Student: The target is a phage head closure protein from an unclassified Phyllobacterium, possibly just one domain of it: MAAAIVDPGSLRHELVLENYAAIGDATGAIELRWTPVARFWGLVEPLATAVRLLGQSELSEATHRVTLRMRRGIVRGMRLRRRGRIYEILSVQELDETGRHLVCQLREETA

The starting binder is a nanobody: DVQLVESGGGLVQPGGSLRLSCAASESIAGFNMLAWYRQGPGEQRELVAVILPAPNEFYADSVKGRFTISRDNAKNMVYLLMSNLRPEDTAVYYCNRGKRKPWGQGTQVTVSS

With each chain numbered sequentially, where do they meet?

Tutor: Mostly on the target's strands, at Asn19 to Ala22, Gly28, Ile30 to Leu32, Gly77, Met78, Glu88 and Arg107, plus loop residues Val75 and Arg76. The binder's CDR1 lies along Asn19 and Arg76, CDR2 and framework Leu47 meet the nonpolar side chains, and CDR3 reaches Glu88. All structures and outcomes here are computed predictions, not measurements. Each mutant is built on and compared with the incumbent, the best design so far.

Student: What's the binding outcome of Met33→Leu?

Tutor: No meaningful shift is predicted, so the incumbent stays. Either side chain at this CDR1 position rests against the target's Tyr20 and Leu32, suggesting both provide enough nonpolar surface. The binder's Asn32 loses its backbone hydrogen bond to target Asn19 at no evident cost.

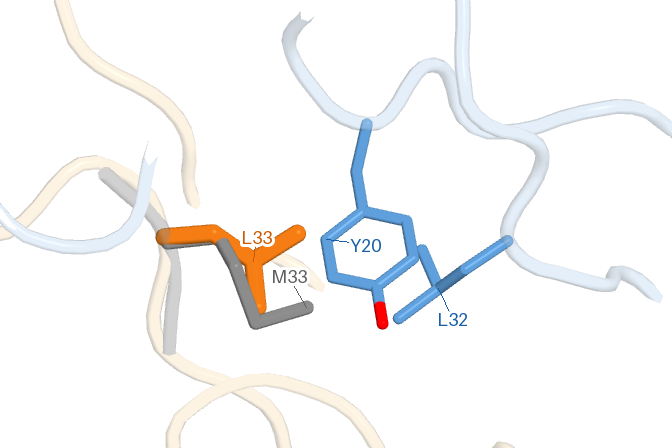
Met33→Leu beside target Tyr20 and Leu32, with the old side chain gray, the new one orange and the target's residues blue. The close-ups each come from a single predicted structure, whose polar contacts are dashed; some don't hold up in repeat predictions, and the text doesn't count them.

Student: Is Phe31→Gln/Leu52→Arg/Phe58→Tyr/Arg100→Ser a downgrade?

Tutor: Yes, a large predicted downgrade, with no reliable placement on the target. In the incumbent, Phe31 leans on target Arg76, Leu52 grazes Tyr20, Phe58 covers Ala22 and Arg100 pairs with Glu88. Making nonpolar contacts more polar while removing a salt bridge could explain it, but no single change can be blamed.

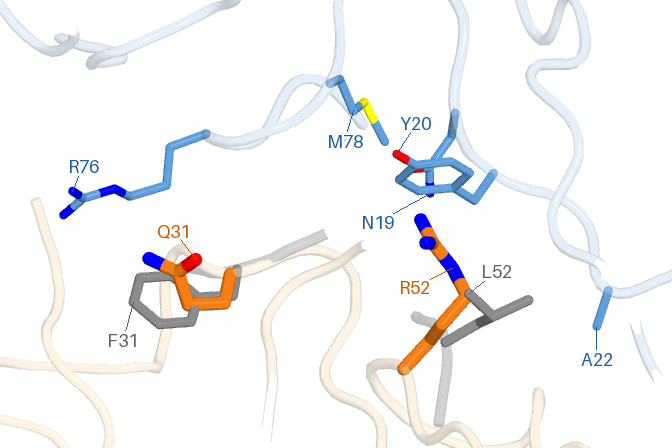
Leu52→Arg and Phe31→Gln laid onto the earlier pose, near target Tyr20 and Arg76.

Student: How does Asn32→Asp affect the bound state?

Tutor: It is strongly destabilised in the prediction, and no dependable pose emerges. The binder's Asn32 hydrogen-bonds to target Asn19 and the backbones of Arg76 and Gly77. Aspartate has nearly the same shape, but its side chain is charged and cannot donate a hydrogen bond, which this snug spot probably requires.

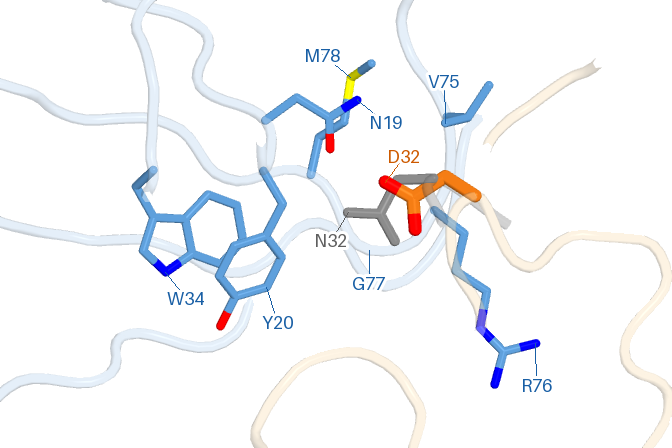
Asn32→Asp among target Asn19, Arg76, Gly77 and Met78.

Student: What comes of Asn32→Tyr?

Tutor: A large reduction in predicted binding, again without a trustworthy pose. The ring is presumably too big for the space beside the target's Asn19, Gly77 and Met78. Together with aspartate, this suggests that both size and hydrogen-bonding pattern matter here.

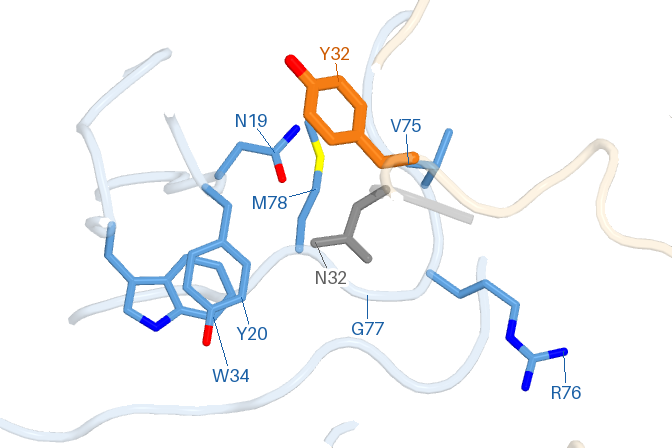
Asn32→Tyr among target Asn19, Arg76, Gly77 and Met78.

Student: Should Leu52→Phe be considered a downgrade?

Tutor: No, a predicted upgrade, and it becomes the incumbent. Leucine in CDR2 only brushes the target's Tyr20, whereas phenylalanine settles against Tyr20 and Ala21, probably covering underused surface. The binder's Asp1 also gains a salt bridge to target Arg107, while its Asn32 gains contact with Arg76 and loses the backbone bond to Asn19.

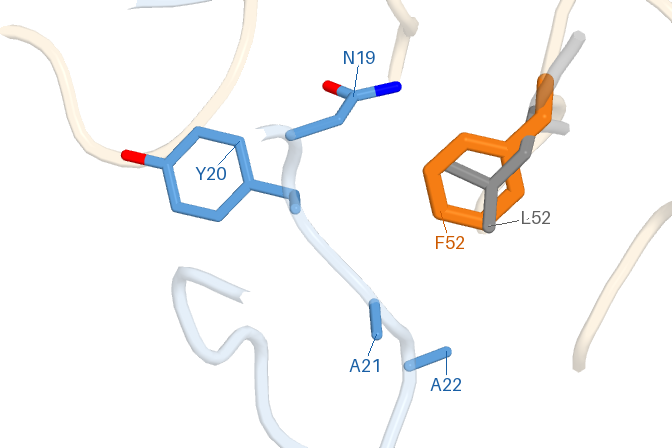
Leu52→Phe beside target Tyr20 and Ala21.

Student: What does Gly30→Asn/Met33→Leu/Lys99→Pro/Lys101→Arg do to the bound state?

Tutor: It is predicted to be stabilised, and all four changes carry forward. Asn30 keeps glycine's backbone bond to target Arg76, and Leu33 keeps methionine's contacts. In CDR3, Pro99 gives up lysine's hydrogen bond to the backbone of target Leu32 but nestles against both Tyr20 and Leu32, perhaps stiffening the loop. Arg101, replacing a lysine with no lasting contact, takes over the bridge to target Glu88 from Arg100, though it sits near the like charge of Arg107. The binder's Asp1 loses its bridge. Credit belongs to the group.

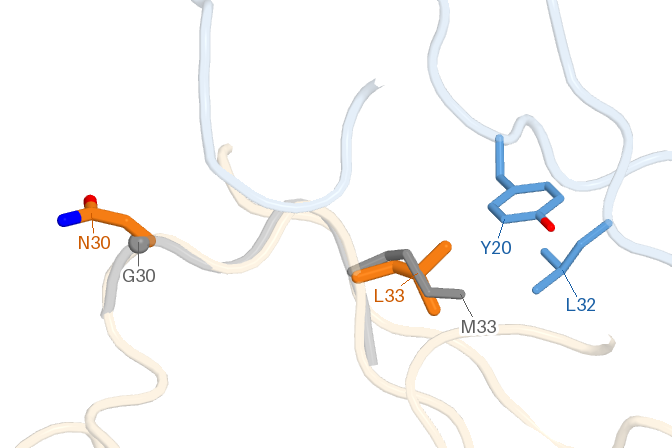
Met33→Leu and Gly30→Asn, with target Tyr20 and Leu32.

Student: What's the binding outcome of Glu26→Ala/Asn30→Trp/Tyr59→Phe/Arg101→Phe?

Tutor: A large predicted reduction. Ala26 loses the salt bridge to target Arg76, and Phe101 loses the one to Glu88. Trp30 lies against Arg76 without the former backbone bond, while position 59 still only skims target Ile30. Nonpolar contact seems a poor replacement for these polar links.

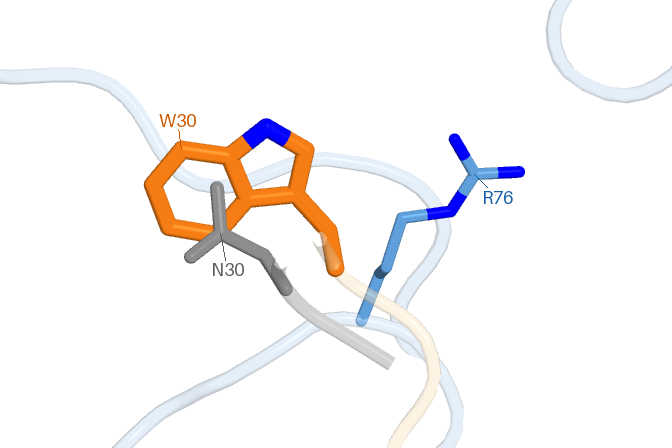
Asn30→Trp beside target Arg76.

Student: Is Pro99→Phe a step down from the incumbent?

Tutor: Yes, a predicted downgrade. Proline fits against the target's Tyr20 and Leu32, but phenylalanine finds no stable contact. The binder's Gly98 gains a backbone bond to Tyr20, while Arg101 loses its bridge to target Glu88. The loop apparently rearranges, so a larger hydrophobic residue need not mean more contact.

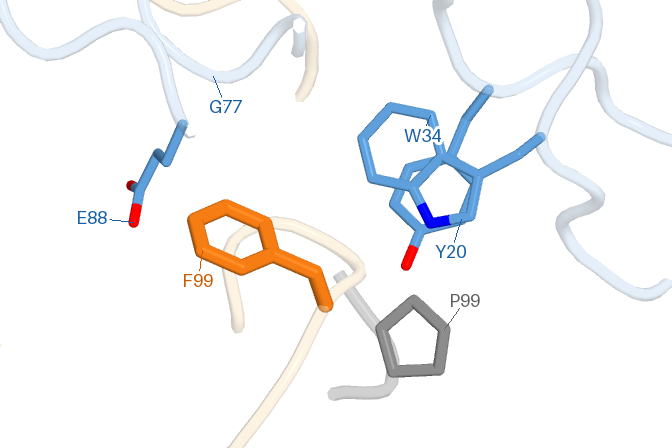
Pro99→Phe with the old binder laid onto the new pose, near target Tyr20 and Glu88.

Student: How does the bound state respond to Glu26→Asp/Asn30→Tyr/Phe31→Tyr/Pro99→Ile?

Tutor: It is destabilised in the model. Asp26 and Tyr31 preserve their predecessors' contacts with target Arg76, but Tyr30 loses the backbone bond to it. Ile99 touches target Leu32 without Tyr20, and the Glu88 bridge passes back to the binder's Arg100. Positions 30 and 99 are plausible, unproven causes.

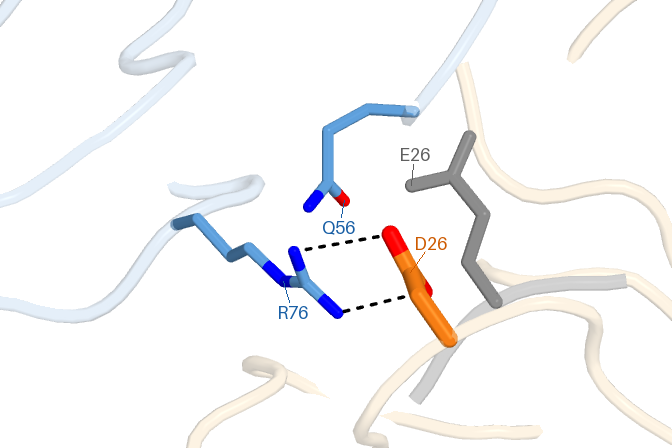
Glu26→Asp near target Gln56 and Arg76.

Student: What comes of Pro53→Gly?

Tutor: No meaningful shift in predicted binding, and proline stays. This CDR2 residue only grazes the target's Val75, so little seems lost when glycine lets that contact go.

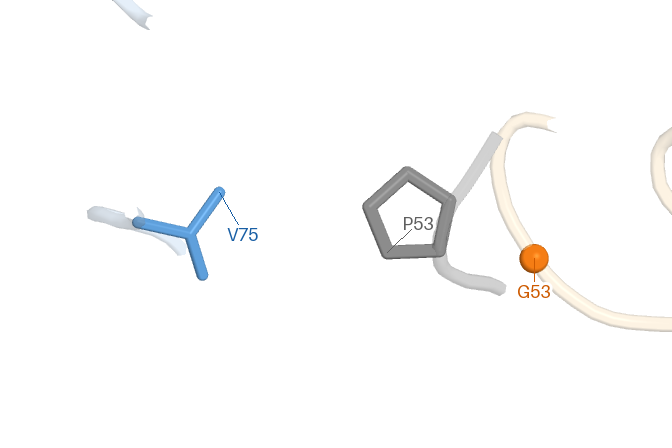
Pro53→Gly near target Val75.

Student: Would Phe31→Leu count as a downgrade?

Tutor: No, essentially a lateral move in the prediction, and phenylalanine stays. Leucine rests on the target's Arg76 too, suggesting that this CDR1 contact does not need an aromatic ring.

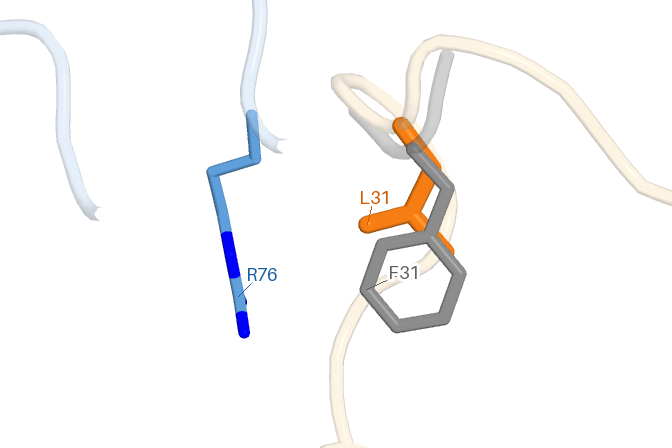
Phe31→Leu beside target Arg76.

Student: How would you characterise the impact of Arg100→Tyr on the bound state?

Tutor: It is about unaltered in the model, so the incumbent stands. With Arg101 holding the target's Glu88, Arg100 has no regular partner, and tyrosine merely brushes target Tyr20. The position appears to contribute little in this design.

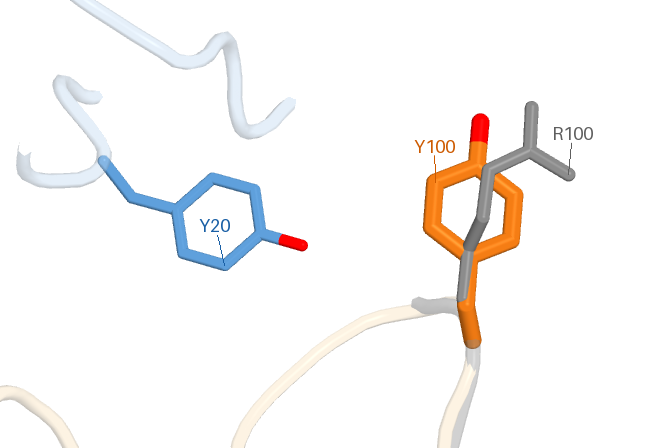
Arg100→Tyr near target Tyr20.

Student: What's the binding outcome of Glu26→Trp/Phe31→Glu/Phe58→Ile/Tyr59→Trp?

Tutor: A large predicted reduction. Trp26 loses the bridge to target Arg76, although the binder's new Glu31 forms one. Ile58 still covers target Ala22, and Trp59 stays marginal. The binder's Asn30 and Asn32 lose hydrogen bonds to the backbones of target Arg76 and Gly77, respectively. Relocating the salt bridge apparently cannot make up for a disturbed CDR1.

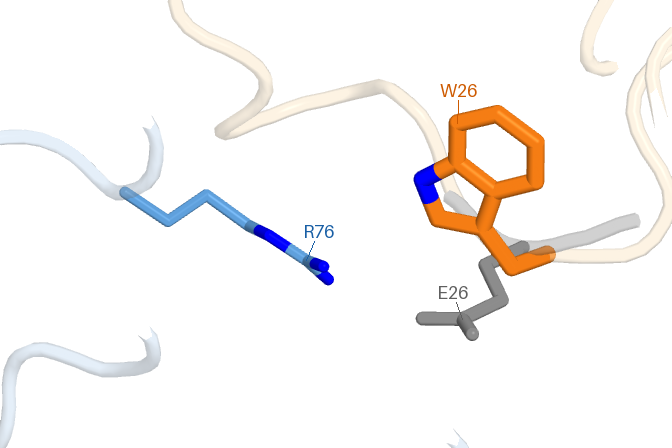
Glu26→Trp beside target Arg76.

Student: Is Phe31→Asp/Asn32→Ile/Val50→Phe/Tyr59→Met a downgrade?

Tutor: Yes, a large predicted one, with no credible pose to inspect. The changes put a charge against target Arg76, add bulk by target Leu32, alter a faint contact with target Ile30 and remove the amide of the binder's Asn32. That last is the leading suspect, given the single changes there, but it is not isolated.

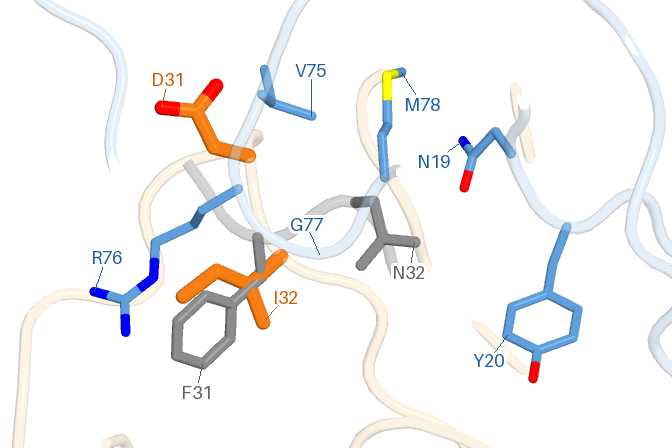
Asn32→Ile and Phe31→Asp laid onto the earlier pose, near target Asn19, Arg76 and Gly77.

Student: What does Gly98→Ile do to the bound state?

Tutor: It is strongly destabilised in the prediction. Glycine in CDR3 lightly touches the target's Tyr20 and Leu32, and isoleucine presses against both. Yet the binder's Asn32 loses its packing against target Asn19 and its bond to Gly77, while Phe58 picks up target Ile23 and Gly24. The added bulk probably levers the binder out of position.

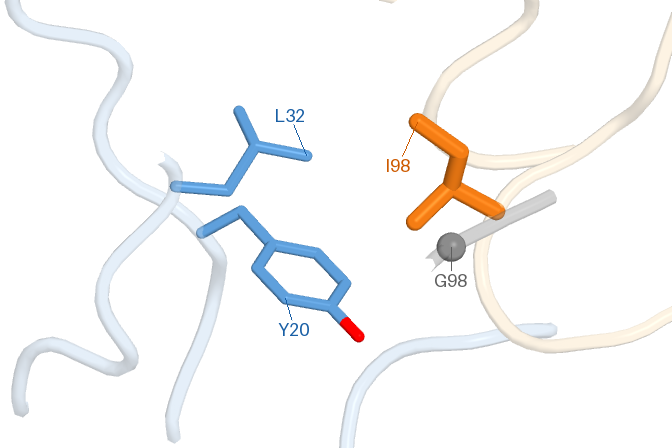
Gly98→Ile beside target Tyr20 and Leu32.

Student: What comes of Phe58→Ser?

Tutor: No meaningful predicted shift, and the change is not kept. Serine gives up the ring's cover of target Ala22, and the binder's Pro99 loses target Leu32, while its Asn32 regains the backbone bond to Asn19. Either these offset each other or this CDR2 contact matters little.

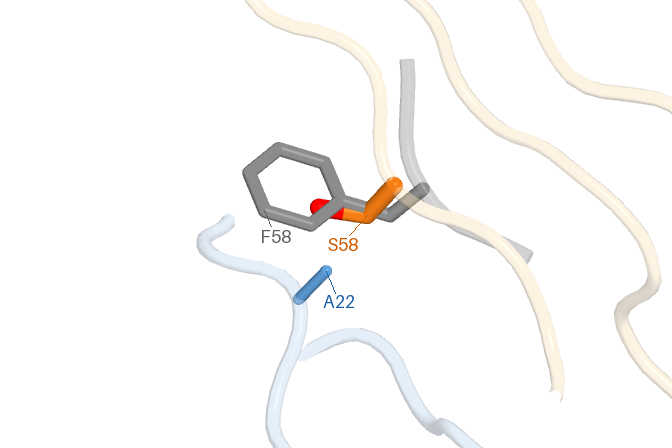
Phe58→Ser beside target Ala22.

Student: Should Asn30→Ser/Phe31→Met/Pro99→Phe/Arg101→Pro be considered a downgrade?

Tutor: Yes, a predicted downgrade. Ser30 retains the backbone bond to target Arg76, but Met31 makes only slight contact there. Phe99 and Pro101 both lose their hold on the target, though Arg100 resumes the bridge to Glu88. Since Pro99→Phe is unfavourable alone, it may account for much of this.

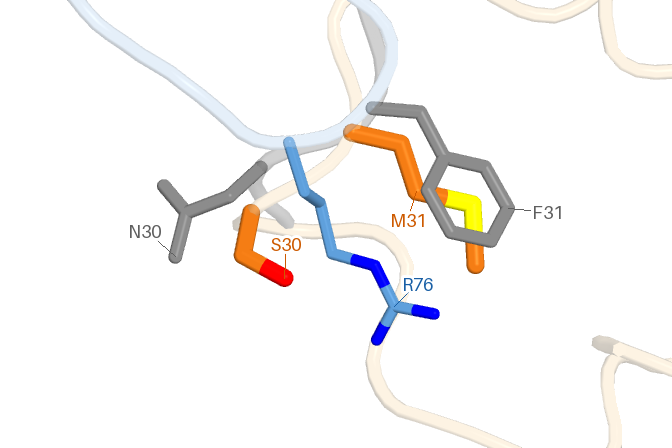
Asn30→Ser and Phe31→Met beside target Arg76.

Student: How does Ser27→Thr/Phe52→Tyr/Gly98→Pro/Arg101→Pro affect the bound state?

Tutor: It is strongly destabilised in the model. Thr27 stays peripheral, and Tyr52 trades packing for hydrogen bonds to the backbones of target Tyr20 and Ala22. Pro98 presses on target Leu32, which the binder's Val50 loses, and Arg100 again takes over from position 101 at Glu88. Crowding at 98 would fit the isoleucine result, though other changes may contribute.

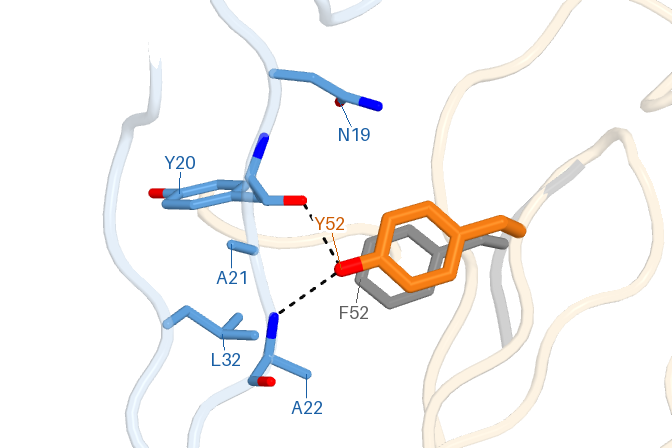
Phe52→Tyr near target Tyr20, Ala21 and Ala22.

Student: What's the binding outcome of Val50→Phe/Phe52→Tyr/Phe58→Ile/Pro99→Phe?

Tutor: A large predicted reduction. Phe50 spreads beyond target Leu32 to Ala22 and Ile30, while Ile58 loosens at Ala22. Tyr52 and Phe99 exchange packing for hydrogen bonds with target Tyr20, and the Glu88 bridge moves to Arg100. Pro99→Phe probably contributes, but the contacts do not explain why the drop is so large.

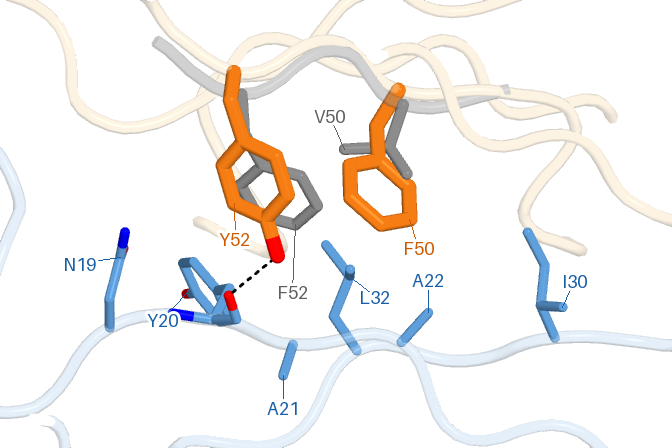
Phe52→Tyr and Val50→Phe near target Tyr20, Ala22, Ile30 and Leu32.

Student: Which design comes out best overall?

Tutor: The one carrying Gly30→Asn/Met33→Leu/Leu52→Phe/Lys99→Pro/Lys101→Arg. It is predicted to bind far better than the start, with a confidently modelled interface: DVQLVESGGGLVQPGGSLRLSCAASESIANFNLLAWYRQGPGEQRELVAVIFPAPNEFYADSVKGRFTISRDNAKNMVYLLMSNLRPEDTAVYYCNRGPRRPWGQGTQVTVSS

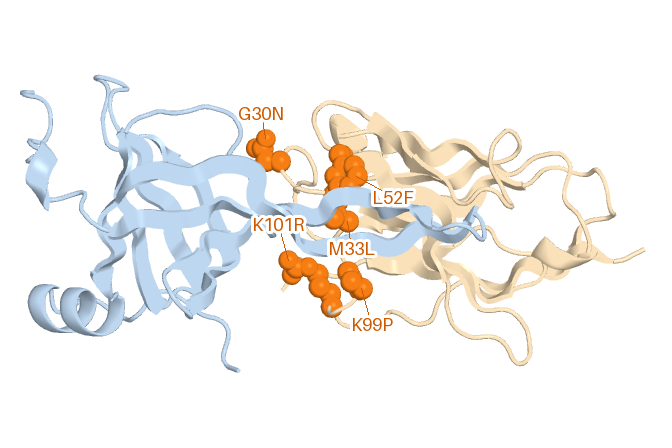
The final complex, with the target pale blue, the binder pale orange and side chains that differ from the start as orange spheres.

Student: What does this target want from a binder?

Tutor: The predictions favour asparagine at binder position 32, bonded to the target's Asn19, Arg76 and Gly77. They also favour close nonpolar cover of the target's Tyr20, Ala21 and Leu32: phenylalanine at binder position 52, leucine or methionine at 33, and proline at 99 beside a glycine at 98, supported by Leu47 and Val50.

The best design also has an acid at 26 and a backbone bond from 30 for target Arg76, plus a CDR3 arginine for target Glu88, though none is tested alone. Binder positions 31, 53, 58 and 100 each tolerate the single change tried.

The predictions argue against replacing the binder's Asn32, adding bulk at 98 or putting phenylalanine at 99. Tyrosine at 52 and phenylalanine at 50 are doubtful, appearing only in unfavourable combinations. Above all, they favour added contact that leaves CDR1's side-chain and backbone bonds to the target largely in place.